# Side-chain choices in a minibinder for a bacterial PIN domain protein

The target is a bacterial PIN domain-containing protein, and the site considered here is chemically mixed. Its helices and loops place phenylalanine, leucine and proline close to charged side chains and backbone groups. A binder covering this surface displaces water from both kinds of group, so each of its side chains must balance nonpolar contact against polar pairing.

Target sequence: MKYVIDTHALIWFLEGNSRLGANANAILSNPDSQLVIPAITLAEAVWIVERGRTSIPSAKDLFSAVEADPRVLIYPLDKDVIEITMSLSAINEMHDRQITATAIVLASKGEIVQLLTCDRNITASALVPVIW

Starting sequence of the 66-residue minibinder: MSEELKREVAELDREMLAVIAASGGEIRRKAEEYLSFLRFAARNLSDNYVKVSIVVLRRMLKRLAQ

Predicted starting complex, target first:
Amino acid sequence: MKYVIDTHALIWFLEGNSRLGANANAILSNPDSQLVIPAITLAEAVWIVERGRTSIPSAKDLFSAVEADPRVLIYPLDKDVIEITMSLSAINEMHDRQITATAIVLASKGEIVQLLTCDRNITASALVPVIW
Amino acid sequence: MSEELKREVAELDREMLAVIAASGGEIRRKAEEYLSFLRFAARNLSDNYVKVSIVVLRRMLKRLAQ
């Protein structure tokens, strides 16, 4: 099973924020979890940390923590992901489309996938199984 | 941070220093990177992240030192 990570799940886990869902926290705390971070998730997280809105000291430190974690695959915004976003009209936000499309691309390759998100638009779309 | 977690961090810190002292080249460079990361995480990031990081870093260190 692979878990696709949205922006808040990543940041809230790293900073110990209680808004992180209990199931998401358990998955992220498991050393054997297979984690996928879409490129857009990492880009948004860097931007949020740069604005000083978290307890994470710097965007460089965030990026280093993600890079050092062998459980993590950073998934690129490639042609396959972009093509899938074109069919996701039920999701209005571009970043939410990219995150959801990443999960769909992985599932299309035979992976069993869940998305770690509390986003109501993604959840309501029912396009990918979610857990929080 | 709990006293048990502090002891686990200190133990892995010592293991990394031993590898650094015994090694050169790329093995030493990698072990220094792991140590720097462990110290940063213990100082700045959540206890749950530190706990999972200890397990992951210990596995990486064993693989590196073989």

The binder meets the site with helix 2, helix 3 and the loop between them. Every replacement is made in the binder, and each mutant is built from and compared with the best design so far. All structures and outcomes are computed predictions, and none has been confirmed by experiment.

1. With V56L, predicted affinity rises sharply. The valine, on helix 3, rests against target P31, P70 and R71, and leucine keeps these partners, although binder V52 loses touch with target F13. The longer side chain probably fills the space between the target's loops more completely. L56 is carried forward.

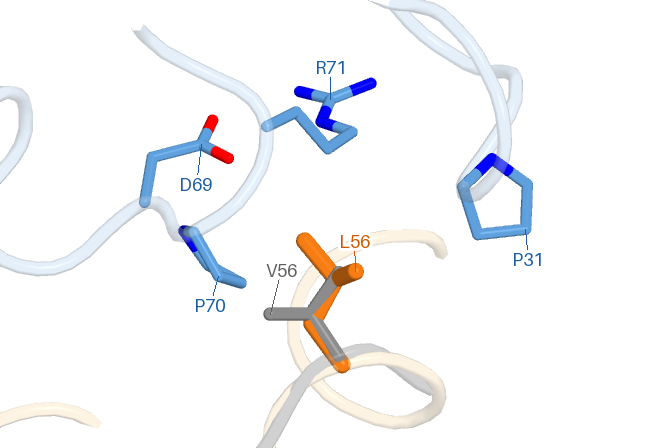
V56L is shown with the old side chain in gray, the new one in orange and target P31, D69, P70 and R71 in blue. Here and below, any dashes link polar atoms that lie close in one sampled model; some don't hold up in repeat predictions, and the text doesn't count them.

2. V52R is expected to give a much weaker binder. The helix 3 valine nestles among target S29, P31 and R71, whereas the arginine mutant cannot be placed reliably on the target. A long, positive side chain plausibly lacks room here and may repel R71. V52 stays.

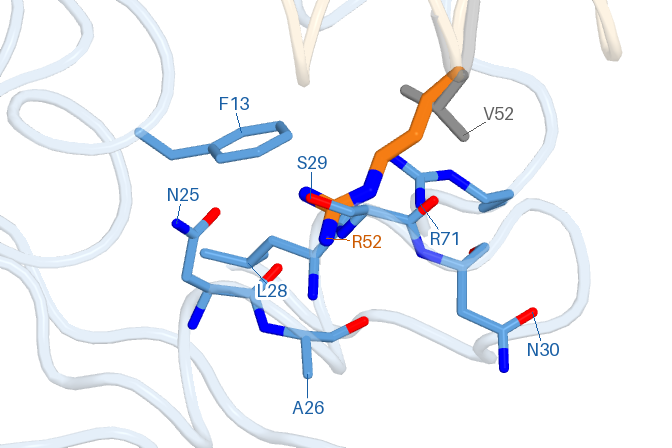
V52R is laid onto the earlier design's pose, near target F13, N25, S29 and R71.

3. M60R leaves predicted affinity about the same. Arginine preserves the methionine's contact from helix 3 to target P70 and adds a hydrogen bond to the backbone of target A68, while binder F40 parts from target P57. An added hydrogen bond need not pay, since its partners must give up bonds to water. M60 is retained.

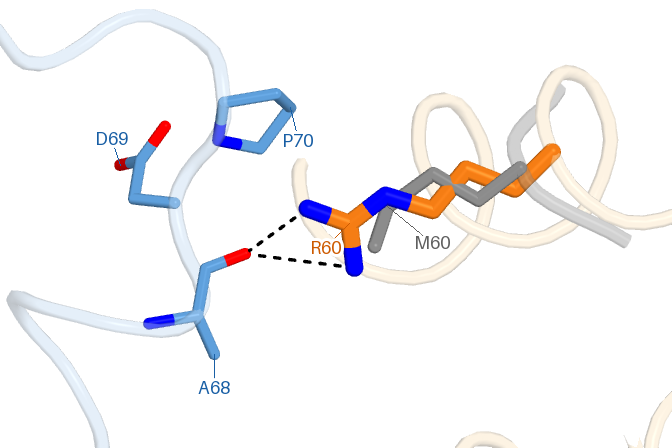
M60R appears beside target A68, D69 and P70.

4. The modelled interaction gets stronger with F40M. Phenylalanine on helix 2 touches target P57 and D61, and methionine keeps only D61. Elsewhere, however, binder L45 now reaches target I56 and binder Y49 meets target A65. The flexible methionine may let these neighbours settle closer than the rigid ring allows. M40 joins L56 in the best design so far.

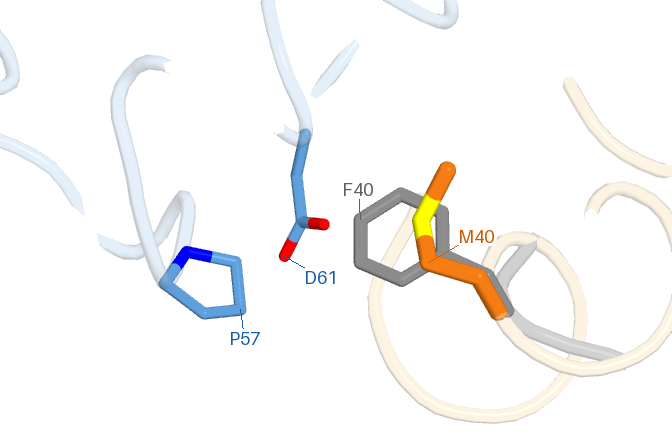
F40M is shown with target P57 and D61.

5. Predicted affinity falls steeply with L56K. Lysine still lies along target P70 and R71 but gives up the leucine's contact with P31. The likely cost is that of bringing a charge into a partly nonpolar spot, beside a positive arginine. L56 is kept.

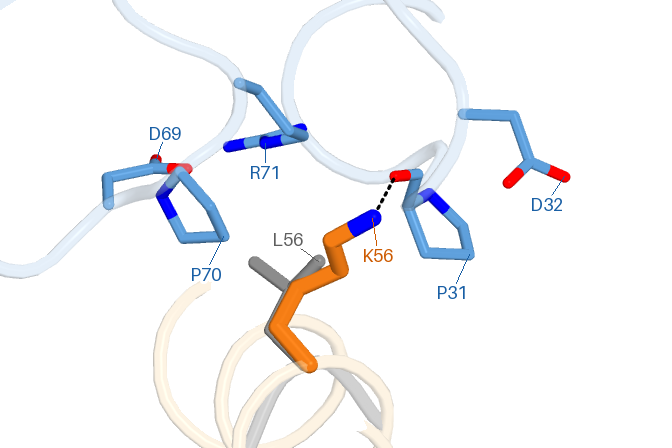
L56K is drawn with target P31, D32, D69, P70 and R71.

6. N48L makes the modelled interaction weaker. The asparagine, early in helix 3, touches target F13 and hydrogen-bonds to target N25. Leucine contacts both but cannot form that bond. Contacts also change elsewhere, including the loss of binder L45 against target I56, so the missing bond is a plausible cause without being the only candidate. N48 remains.

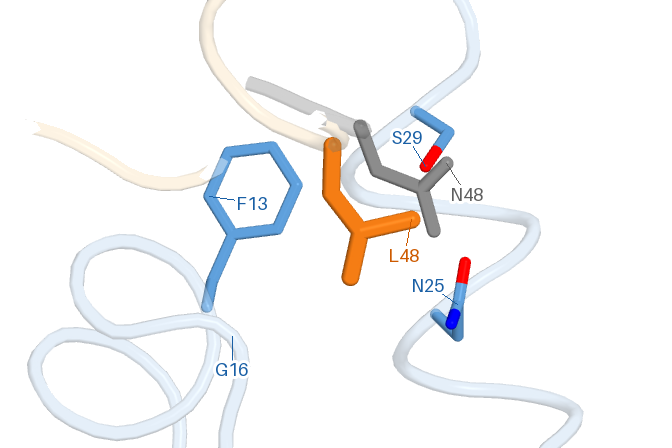
N48L is shown among target F13, G16, N25 and S29.

7. The L45K mutant is expected to be a far weaker binder. Leucine in the connecting loop leans on target I56, whereas lysine finds no stable partner. The binder shifts, and its F37, M40 and N44 separate from target A65, D61 and P57, respectively. This suggests that the leucine helps seat that whole side of the interface. The replacement is dropped.

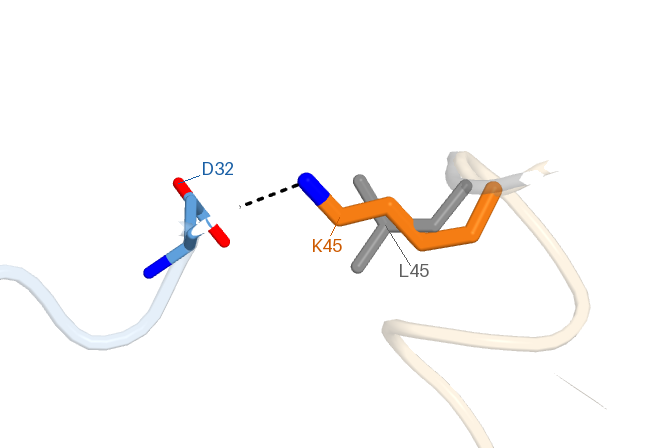
L45K is shown with target D32, with the old binder laid onto the new pose.

8. With L45E, predicted affinity decreases greatly. In place of a defined contact between leucine and target I56, the prediction offers no dependable arrangement of the complex. Since both charges fare badly, position 45 probably needs nonpolar character. L45 stays.

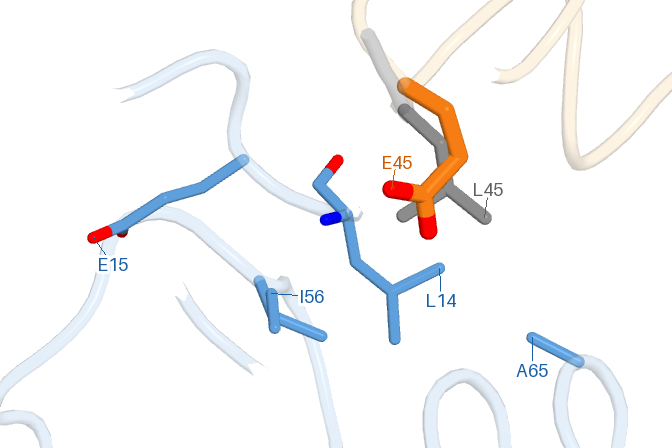
L45E is laid onto the earlier design's pose, with target L14, E15, I56 and A65.

9. Y49F increases predicted affinity. Either ring on helix 3 lies against target F13, L14 and A65. Removing the hydroxyl sacrifices a hydrogen bond to the A65 backbone, while binder N44 gains one to target D61. The nonpolar patch may suit a plain ring better, with the hydroxyl's bond too poor to repay its burial. F49 is carried forward alongside M40 and L56.

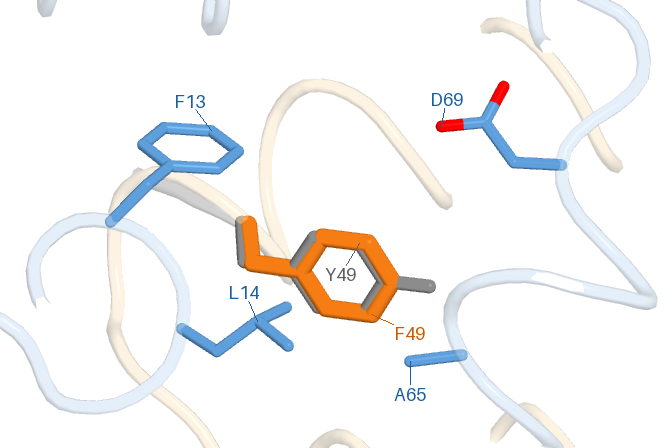
Y49F appears with target F13, L14, A65 and D69.

10. The modelled interaction is essentially unchanged by L56W. Leucine contacts target P31, P70 and R71, while tryptophan lies over A68, D69 and P70. The position seems to accept a large uncharged side chain that trades one surface for another. With no clear gain, L56 is retained.

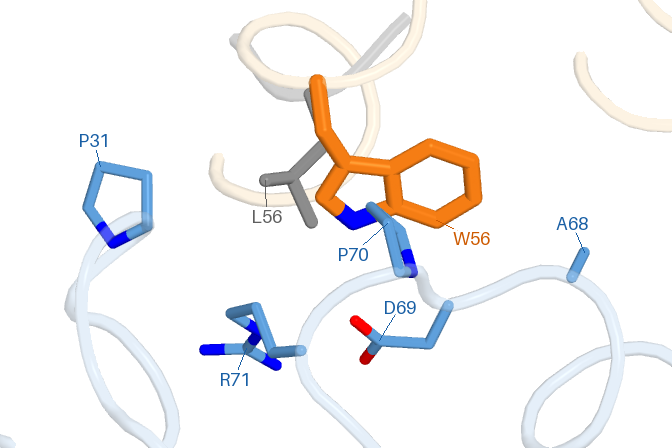
L56W is drawn with target P31, A68, D69, P70 and R71.

11. M40F restores the starting residue, and predicted affinity falls. The ring regains target P57 and keeps D61, but binder N44 loses its hydrogen bond to D61, and binder L45 and S46 draw away from target I56 and E15, respectively. As in mutant 4, methionine appears to help through the contacts it permits nearby. M40 stays.

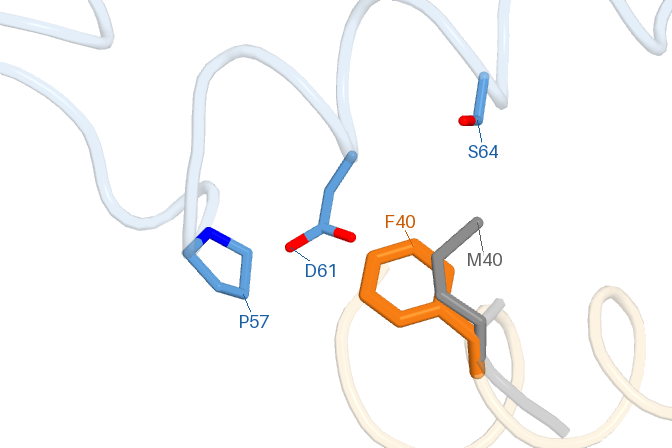
M40F is shown beside target P57, D61 and S64.

12. L56D is expected to yield a weaker binder. Of the leucine's target partners, aspartate keeps only P70, and its carboxylate sits near that of target D69. The binder's loop also loses contacts, including the hydrogen bond from N44 to target D61. Repulsion and reduced nonpolar contact probably both contribute, and L56 is kept.

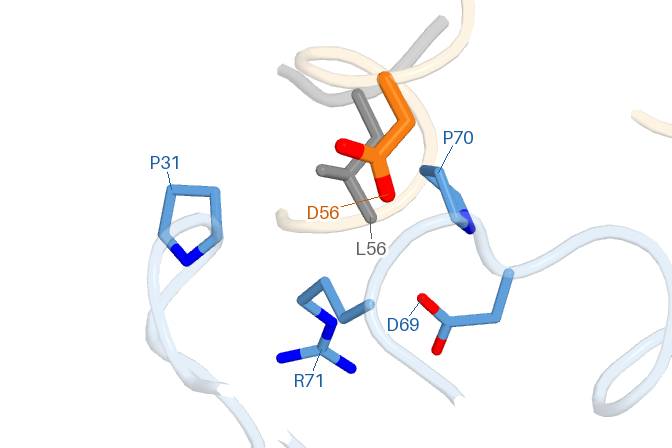
L56D appears with target P31, D69, P70 and R71.

13. Predicted affinity decreases with S46P. This loop serine hydrogen-bonds to the backbone of target F13, and its own backbone pairs with that of target L14, next to a contact with E15. The proline mutant adopts a different pose, with residue 46 against target P70. Proline has neither a hydroxyl nor a backbone NH and restricts the loop's shape, any of which could undo the pairing. S46 remains.

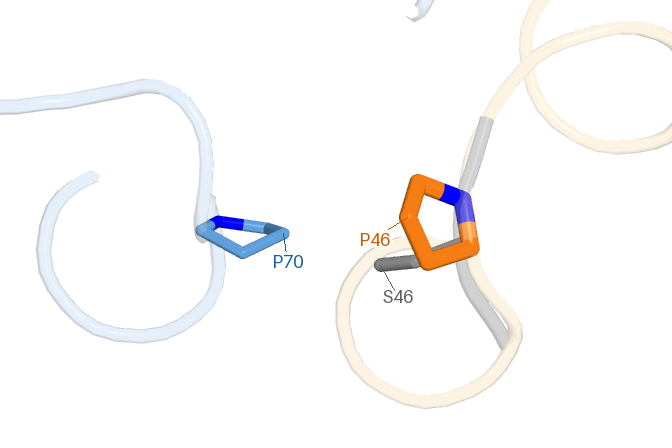
S46P is shown with target P70, with the old binder laid onto the new pose.

14. V52H makes the modelled interaction far weaker. Valine fits against target S29, P31 and R71, but with histidine no trustworthy binding pose emerges. Together with V52R, this suggests a tight space intolerant of larger, more polar residues, though it does not separate size from polarity. V52 is retained.

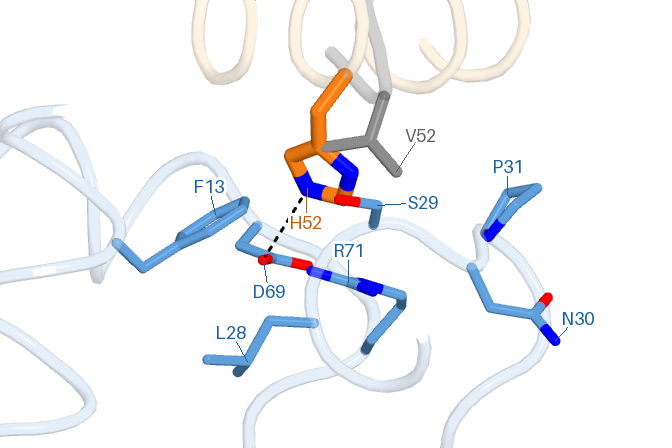
V52H is laid onto the earlier design's pose, near target F13, S29, P31 and R71.

15. With R43K, predicted affinity holds roughly level. Neither arginine nor lysine at this helix 2 position makes lasting contact with the target, and the charge is conserved, so there is presumably little to disturb. R43 stays.

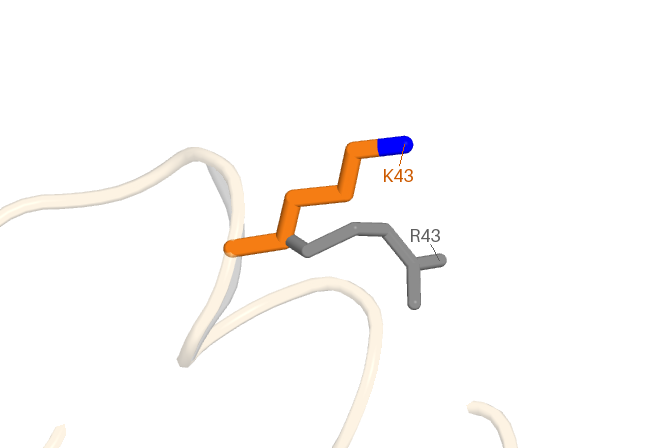
R43K is shown alone, with no target residue near enough to draw.

16. L56E causes a large fall in predicted affinity. Glutamate keeps the leucine's contacts with target P70 and R71 and even forms a salt bridge to R71, but it loses P31 and approaches the negative D69. The ion pair apparently cannot offset repulsion and the cost of shedding water. The contacts do not explain why glutamate fares worse than aspartate. L56 is kept.

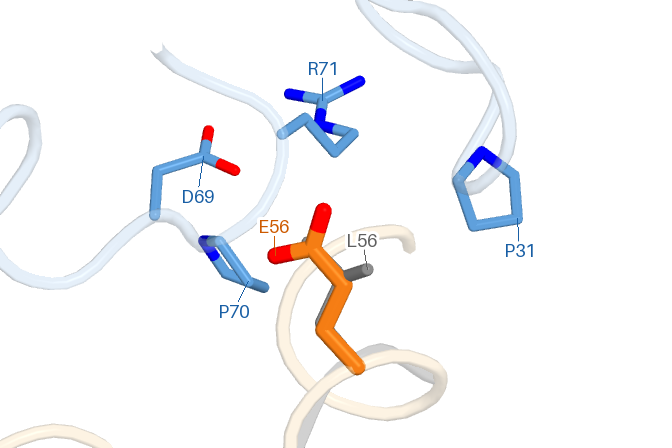
L56E is drawn with target P31, D69, P70 and R71.

The best design overall is mutant 9, which combines V56L, F40M and Y49F. Its interface is predicted with confidence, and it is expected to be a much stronger binder than the starting design.

Final sequence: MSEELKREVAELDREMLAVIAASGGEIRRKAEEYLSFLRMAARNLSDNFVKVSIVLLRRMLKRLAQ

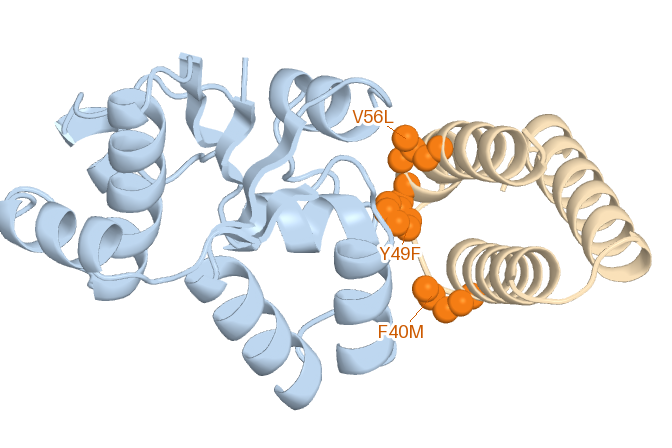
The whole final complex is shown with the target in pale blue, the binder in pale orange and the side chains that differ from the start as orange spheres.

Against this target, the predictions favor a nonpolar face on binder helix 3, with side chains sized to their places. Phenylalanine at 49 suits target F13, L14 and A65, and compact valine at 52 suits target S29, P31 and R71. Position 56, beside target P70, prefers an uncharged residue larger than valine, with leucine and tryptophan about equal. Binder L45 supplies nonpolar contact with target L14 and I56, and flexible methionine is preferred to phenylalanine at binder position 40.

The predictions also favor keeping the hydrogen bonds of binder S46 to the target backbone and of binder N48 to target N25. Binder F37, N44, V55 and R59, the last paired with target D32, take part in the modelled interface but are untested, while M60R and R43K make little difference. The choices to avoid are a charge of either sign at 45 or 56, a large polar residue at 52, proline at 46 and leucine at 48.